Interviewer: The target is L-methionine sulfoximine/L-methionine sulfone acetyltransferase: MSYEIRDALHTDVPGILDIYNDAVLNTTAIWNETPVDLDNRQAWFEARAQQGYPILVAVDETGVLGYASFGDWRPFEGFRLTVEHSVYVRSDQRGKGLGPVLMAALVERARGCGKHVMVAAIERGNAASVRLHERLGFVVTGQMPQVGVKFGRWLDLTFMQLVLNPGAEPT

The starting nanobody, numbered sequentially, is: QLQLVESGGGLVQAGGSMRLSCAASGFRDDVSMGWHRQAPGKQRELVAKIAGGKTKYDDSVKGRFTISRDNTKNTVYLQMNSLKVEDTAVYYCAAYHESELGDAVYWGQGTQVTVSS

Backbone model:
């Protein structure tokens, strides 16, 4: 257990890029199939910083072990209090409890940013991710069969959400 | 309504200057934005992008075009100097959204720029 959870630094972006591109090439966590370059993830890092949205990393002496972040669910003013998020764990670090730790920290950061709803968009076959989110208090709010395509096959979408401040009025 | 509305296009002599504007109604003021152009019979191509405080330019316009943003008006601009006939195109404003599953681009309806020799 010699890892640290902290806000990402610009020097973490190469490690984040490697994890992101592994998800693009080898998983259904991202429904694009084309990997991105360092400039792409650097721009993403800076956009999150400009928005005041955290990027959390789990790091040790080998580099970035995983990260979690959120962005706007939709880029429109009426959705300003709703974010979507993702959590990624480096392939050799999966199954060691990093996902839940990163997600629990991210939920608290979203609450601290004054957000009202977090949305998870999960490929239906990813039962582990669904269970992780259920344990954190997310509930399934939608099932959308065959709305995506990757690897030459149809993908089904499960939406889950967490209301961060029940009863709060919008600001 | 949710809209990207371009303005400022028209006819200009080669060597001249023109400024395009894009008003972004209904979008958040921190959305990444850019300009693309499409000449007749060609594919739409990136001209300039502003994201996270950084700018990026296509090589064919670097040094001649400048993208800028006024967040108080939720408006992005393209200052075009030293215009050439090959800059003739419909210019489209774009807003970029990175979703956790994938990316989306929102397009304006376009404004014609015609550069005469």
């Amino acid at each position: 257990m010699s890892y640290e959870i902290r806000d990402a630094l610009h020097t973490d972006v190469p490690g984040i890029l490697d994890i992101y591109n592994d998800a693009v090439l080898n998983t259904t966590a991202i429904w694009n199939e084309t990997p991105v370059d360092l400039d792409n993830r650097q721009a993403w890092f800076e956009a999150r910083a400009q928005q005041g949205y955290p990027i959390l990393v789990a790091v040790d002496e080998t580099g970035v072990l995983g990260y979690a972040s959120f962005g706007d669910w939709r880029p429109f003013e009426g959705f300003r209090l709703t974010v979507e998020h993702s959590v990624y764990v480096r392939s050799d670090q999966r199954g060691k409890g990093l996902g839940p730790v990163l997600m629990a920290a991210l939920v608290e950061r979203a609450r601290g940013c004054g957000k009202h709803v977090m949305v998870a968009a999960i490929e239906r076959g990813n039962a582990a991710s669904v269970r992780l989110h259920e344990r954190l208090g997310f509930v399934v709010t939608g099932q959308m069969p065959q709305v995506g395509v990757k690897f030459g096959r149809w993908l089904d979408l499960t939406f889950m959400q967490l209301v961060l401040n029940p009863g709060a009025e919008p600001t | 309504q949710l809209q990207l509305v371009e303005s400022g296009g028209g006819l200009v002599q080669a060597g001249g200057s023109m400024r395009l504007s894009c008003a972004a109604s209904g979008f958040r003021d921190d959305v990444s934005m850019g300009w693309h152009r499409q000449a007749p019979g060609k594919q739409r191509e990136l001209v300039a992008k502003i994201a996270g405080g950084k700018t990026k330019y296509d090589d064919s316009v670097k040094g001649r075009f400048t993208i800028s943003r006024d967040n108080t008006k939720n408006t992005v601009y393209l200052q075009m100097n030293s215009l050439k006939v090959e800059d003739t195109a419909v210019y489209y404003c774009a807003a970029y959204h990175e979703s956790e599953l994938g990316d989306a681009v929102y397009w304006g309806q376009g404004t014609q720029v015609t550069v005469s020799s």

All structures and binding effects here are computed estimates, untested by experiment.

The binder's Asp29, in CDR1, has no steady target contact. How would a candidate carrying D29S fare?

Designer: Likely on par with the start, which remains the parent sequence. Serine finds no lasting partner either.

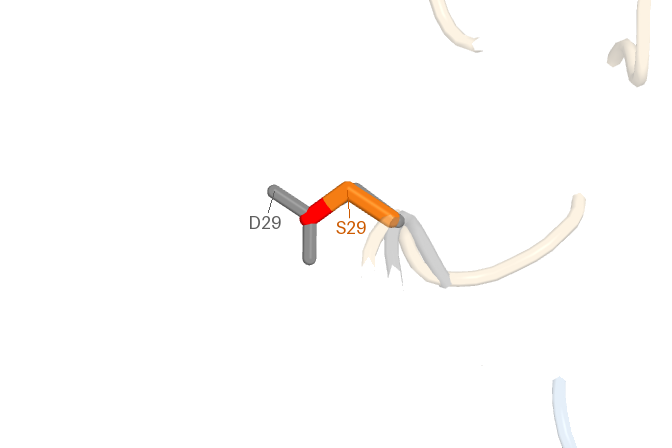
D29S, with the old side chain gray and the new orange; target residues, blue elsewhere, are too distant to appear. Only one of the repeated predictions is pictured each time, with dashes for its possible hydrogen bonds; only those that persist from model to model count as bonds in the text.

Interviewer: Ser99 in CDR3 hydrogen-bonds to target Glu84. What happens with S99W?

Designer: Predicted binding drops sharply, and no reliable pose emerges. Tryptophan may be too bulky here.

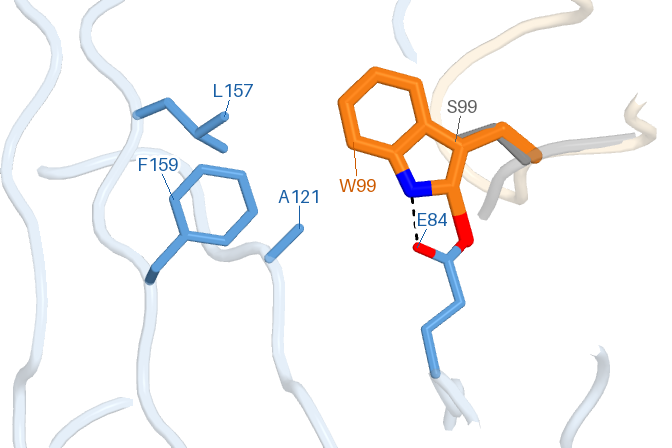
S99W beside target Glu84, Ala121, Leu157 and Phe159.

Interviewer: Arg28 in CDR1 salt-bridges target Asp72, while His97 in CDR3 hydrogen-bonds to the target backbone at Asp72 and Trp73. Is R28T+H97L harmful or helpful?

Designer: Very harmful, the predictions suggest. No convincing pose remains, perhaps because those polar contacts go, though I can't apportion blame.

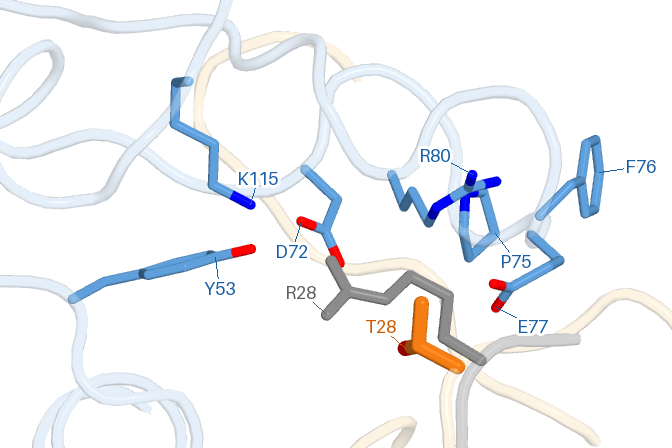
R28T laid onto the earlier pose, near target Tyr53, Asp72, Pro75 and Phe76.

Interviewer: Glu100 in CDR3 salt-bridges target Arg48 and contacts Glu84, His85 and Ser86. Would E100S improve the binder?

Designer: Probably, yes, and it joins the parent sequence. Ser100 hydrogen-bonds to target Glu84 through both side chain and backbone. Binder Ser99 loses its bond there, while binder Lys56 pairs with target Asp39. Removing a negative charge beside Glu84 plausibly outweighs losing the Arg48 bridge.

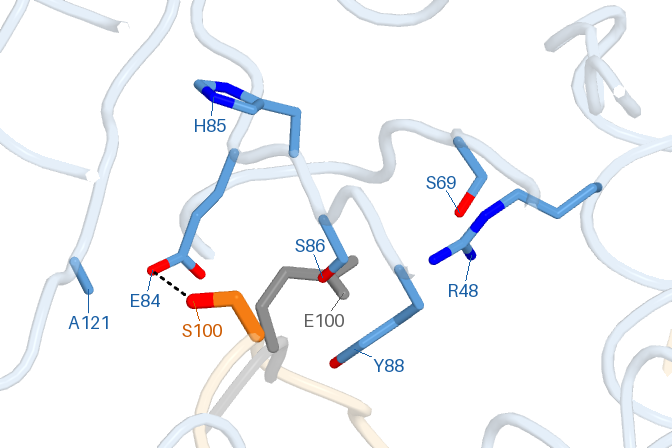
E100S among target Arg48, Glu84, His85 and Ser86.

Interviewer: Besides its backbone partners, binder His97 touches target Arg74 and Pro75. With H97E alone, would binding remain the same?

Designer: No, it is expected to decrease. The pose changes and Glu97 holds no steady contact, possibly repelled by target Asp72.

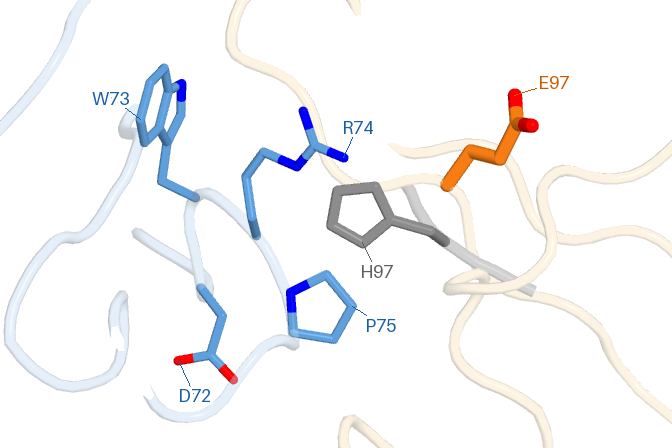
H97E beside target Asp72, Trp73, Arg74 and Pro75.

Interviewer: Binder Arg28 pairs with target Asp72, while Asp103 in CDR3 only grazes target Tyr20 and Asn32. How would R28D+D103H fare?

Designer: Likely worse than the parent sequence. In an altered pose, His103 meets target Tyr20, Arg41, Trp44, Tyr67 and Tyr88, but Asp28 is disengaged. The new contacts seemingly cannot replace the arginine's, though neither edit is isolated.

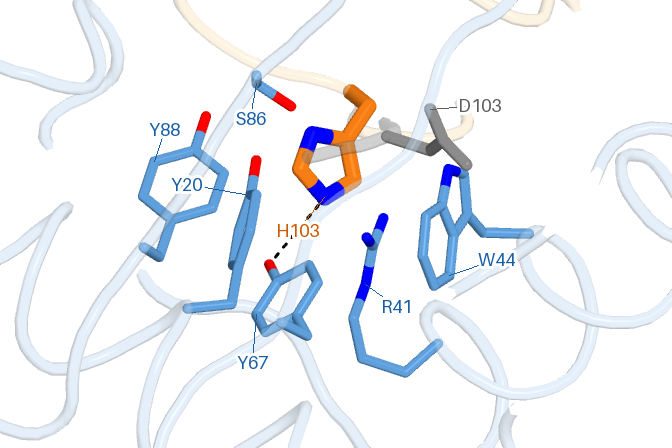
D103H, with the old binder laid onto the new pose, near target Tyr20, Arg41, Trp44 and Tyr67.

Interviewer: Glu98 in CDR3 forms a salt bridge with target Arg41. What does E98M do?

Designer: Modelled binding decreases. Met98 lies against target Ala43 and Trp44, and binder Asp103 takes over Arg41, but binder Phe27 leaves target Phe76. The original charge pair may position the loop better.

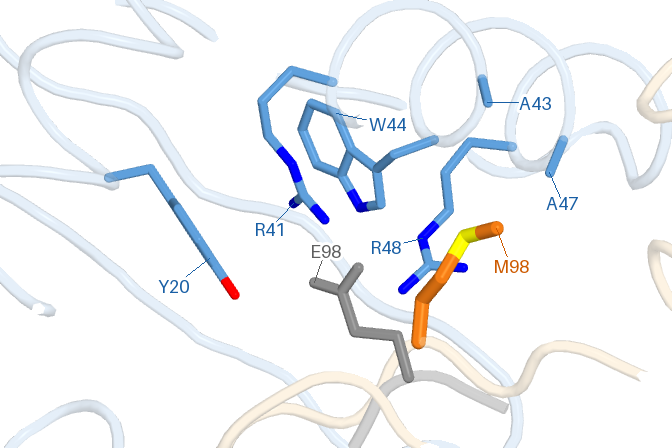
E98M near target Arg41, Ala43, Trp44 and Arg48.

Interviewer: Lys54 in CDR2 rests against target Glu46. Does K54H hurt or help?

Designer: It is predicted to help greatly, and is carried forward. His54 keeps that contact, hydrogen-bonds to target Asp39 and touches Ala43, as does binder Ala51. The compact ring seems to suit this helix better than a flexible lysine.

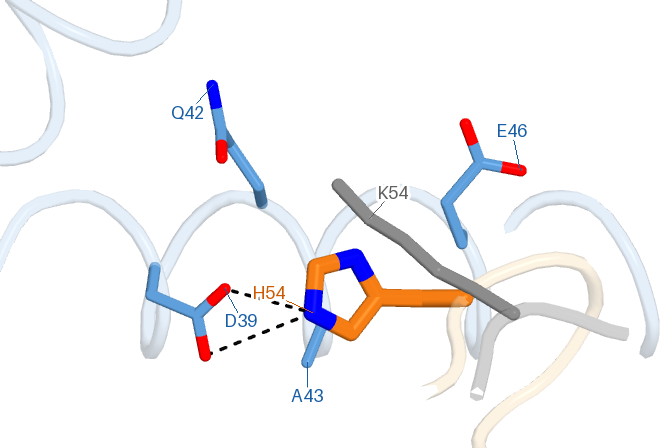
K54H against target Asp39, Gln42, Ala43 and Glu46.

Interviewer: Binder His97 bonds to the target backbone, and binder Ser100 to target Glu84. Would H97L+S100E make a better candidate?

Designer: Probably not; it looks far worse, with no dependable pose. Leucine's side chain cannot hydrogen-bond, and glutamate returns a charge beside Glu84, so both may contribute.

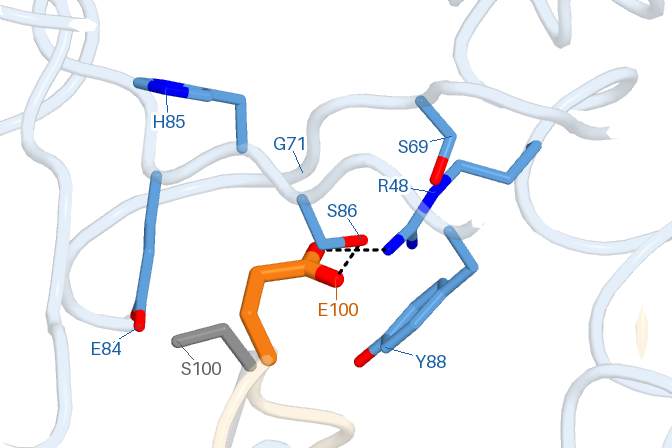
S100E near target Arg48, Glu84, His85 and Ser86.

Interviewer: Binder Arg28 lies across target Asp72, Pro75, Phe76 and Arg80. Leu101 in CDR3 nestles against target Trp31, Ala121 and Leu157. Would R28V+L101I leave binding unchanged?

Designer: No, computed binding falls steeply. The pose shifts, Val28 has no stable partner, and Ile101 loses Leu157. I suspect the missing arginine, but the edits come together.

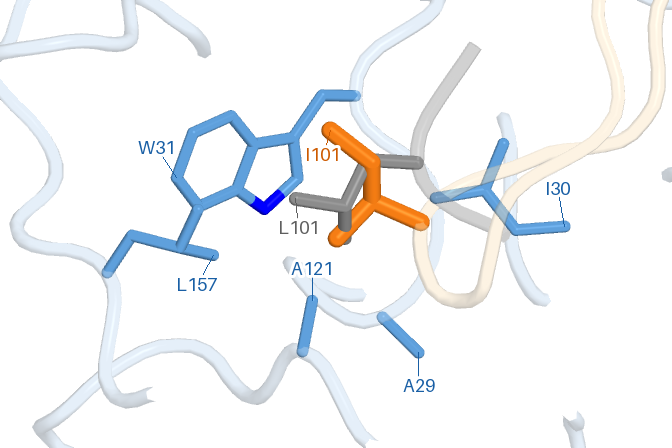
L101I beside target Trp31, Ala121 and Leu157.

Interviewer: Gly53 in CDR2 just brushes target Glu46, and binder Leu101 occupies that same hydrophobic patch. How would G53S+L101F compare?

Designer: Likely level with the parent sequence, which stays. Ser53 hydrogen-bonds to Glu46, while Phe101 keeps the packing but loses a backbone bond to target Trp31. Gains and losses may cancel.

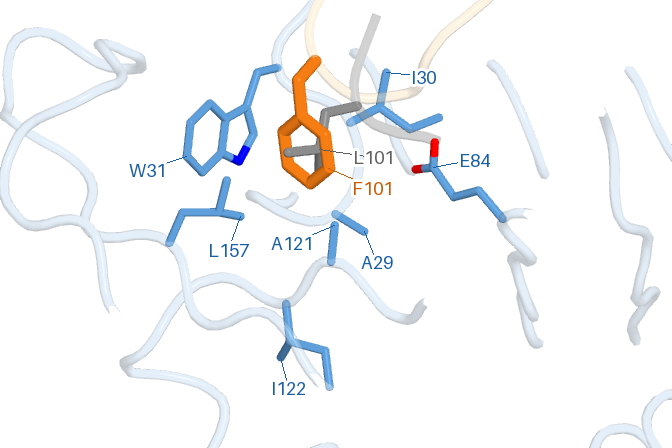
L101F beside target Trp31, Ala121 and Leu157.

Interviewer: Ser32 in CDR1 scarcely reaches target Ala47. What happens with S32M?

Designer: Predicted binding decreases. Met32 gains contact with target Ala43, so the contacts don't explain the decline.

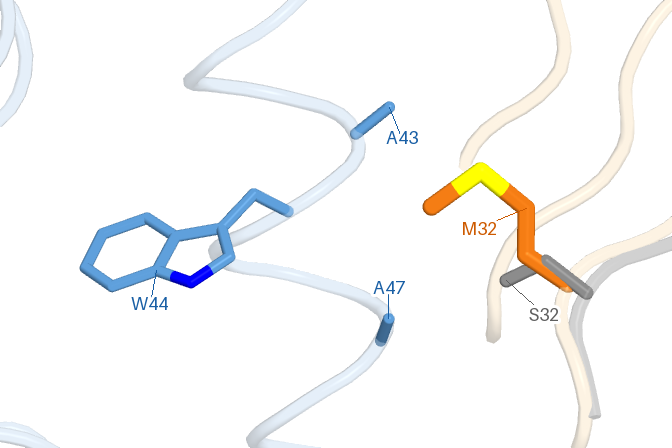
S32M near target Ala43, Trp44 and Ala47.

Interviewer: Binder Arg28 has its bridge to target Asp72 and a backbone bond to Pro75. Is R28Y alone harmful or helpful?

Designer: Very harmful, by prediction. The binder sits differently and Tyr28 makes no lasting contact. This isolates the position, suggesting that arginine's charge and reach matter in a way aromatic bulk cannot match.

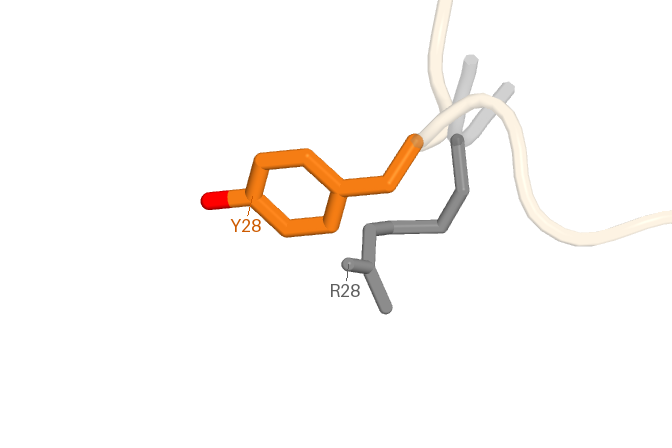
R28Y, with the old binder laid onto the new pose and no target residue close enough to draw.

Interviewer: Binder His97 sits along target Asp72 to Pro75, bonding to the backbone. Would H97F be an improvement?

Designer: Probably not; it looks much worse. Phe97 covers that stretch without hydrogen bonds, and binder Phe27 and Tyr106 lose target Phe76. Taken with H97E, this suggests the site needs both histidine's shape and its ability to donate hydrogen bonds.

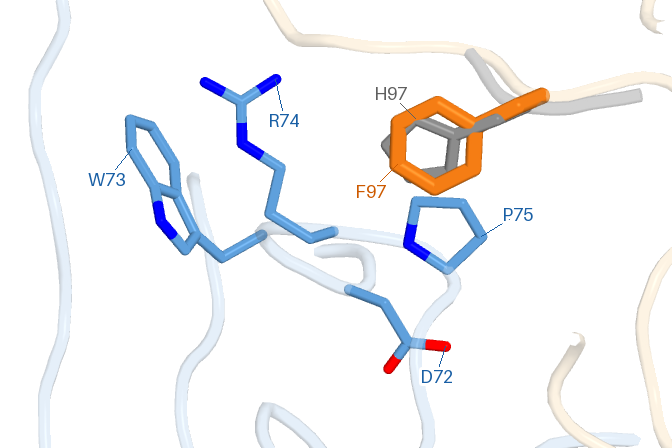
H97F against target Asp72, Trp73, Arg74 and Pro75.

Interviewer: In CDR1, Asp30 touches target Gln51 and lies near Asp72, while binder Ser32 skims target Ala47. Would binding stay the same with D30F+S32P?

Designer: No, it is predicted to increase, and both edits enter the parent sequence. Phe30 leans on target Gln50 and Gln51, while Pro32 makes only glancing contact. The backbone bond to target Trp31 passes from binder Leu101 to Ser100. Added packing, less charge repulsion or a stiffer loop could each contribute.

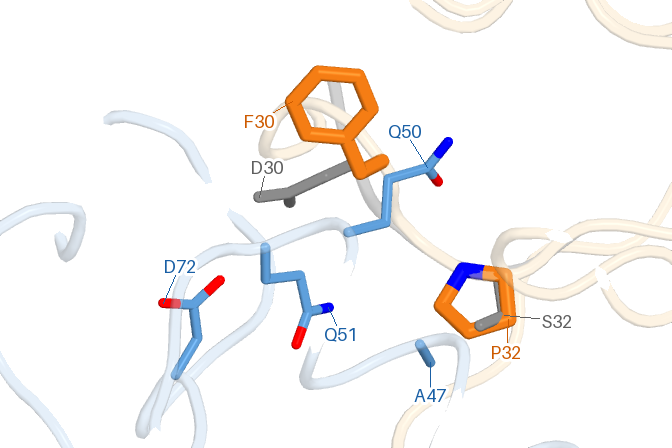
D30F+S32P near target Ala47, Gln50, Gln51 and Asp72.

Interviewer: Gly26 in CDR1 bonds backbone to backbone with target Glu77. How would G26M fare?

Designer: Likely on par, so glycine stays. Met26 makes the same bond, which needs no side chain.

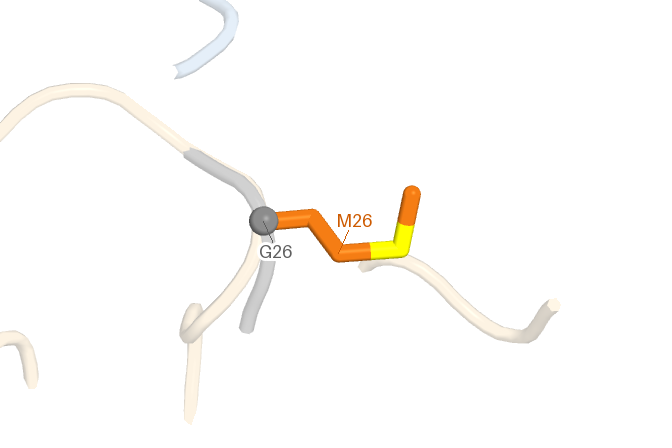
G26M, with no target residue close enough to draw.

Interviewer: Binder Asp29 now sits near the like charge of target Glu77, and Gly52 in CDR2 lightly touches target Glu46, Ala47 and Gln50. What follows from D29L+G52R?

Designer: Modelled binding decreases greatly. Leu29 has no steady partner. Arg52 hydrogen-bonds to Gln50's backbone, but binder Phe30 loses its packing and binder Arg28 its salt bridge to Glu77. The long new arginine may displace CDR1, although neither edit is tested alone.

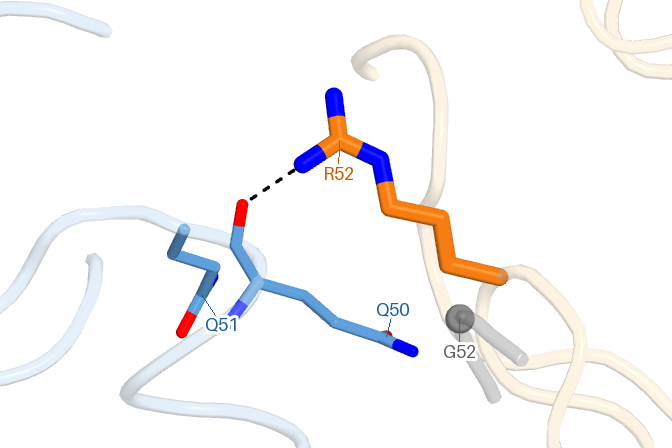
G52R, with the old binder laid onto the new pose, near target Gln50 and Gln51.

Interviewer: Binder Phe30 rests on target Gln50 and Gln51, and Ala51 in CDR2 on target Ala43. Is F30Y+A51H harmful or helpful?

Designer: Harmful, apparently, in the prediction. Tyr30 keeps both glutamines and His51 adds target Trp44 and Ala47, but binder His54 loses target Glu46. Crowding along the helix is possible, though either edit could be responsible.

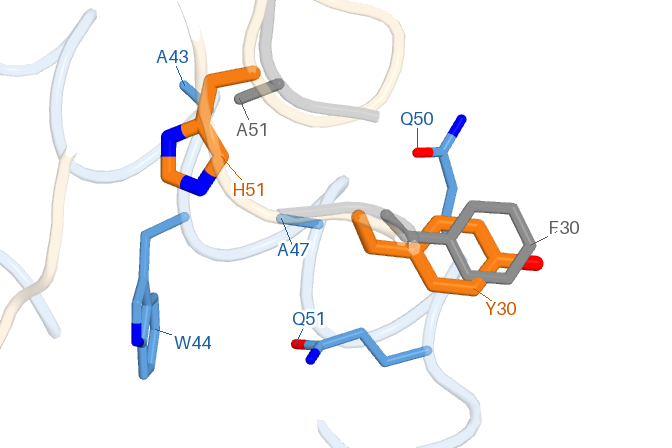
F30Y+A51H beside target Ala43, Trp44, Ala47, Gln50 and Gln51.

Interviewer: Which candidate ranks best overall?

Designer: The one carrying E100S+K54H+D30F+S32P, predicted to be far better than the start, with a confidently modelled interface: QLQLVESGGGLVQAGGSMRLSCAASGFRDFVPMGWHRQAPGKQRELVAKIAGGHTKYDDSVKGRFTISRDNTKNTVYLQMNSLKVEDTAVYYCAAYHESSLGDAVYWGQGTQVTVSS

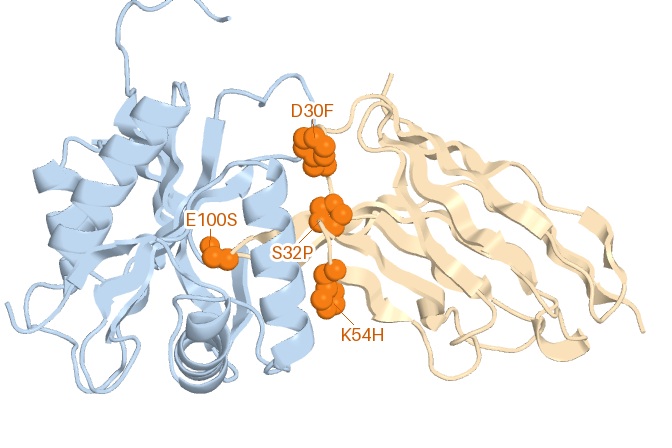
The final complex, with the target pale blue, the binder pale orange and side chains differing from the start as orange spheres.

Interviewer: What does this target want from a binder?

Designer: The predictions favor binder Arg28 and His97 as anchors on the target's Asp72 to Glu77 stretch, supplying salt bridges and backbone hydrogen bonding. Binder Leu2, Phe27 and Tyr106 add hydrophobic packing around target Phe76.

In CDR3, they favor acidic Glu98 facing target Arg41, small hydroxyl side chains at 99 and 100 for target Glu84, and a hydrophobic residue at 101 by target Trp31. Along the target's Asp39 to Gln51 helix, they favor binder His54 and the pairing of Phe30 with Pro32.

Binder positions 26 and 29 each tolerate the single edit tried. The predictions argue against replacing either anchor, putting an acid at 100, or placing bulky residues at 32 and 99, and less certainly at 51 and 52.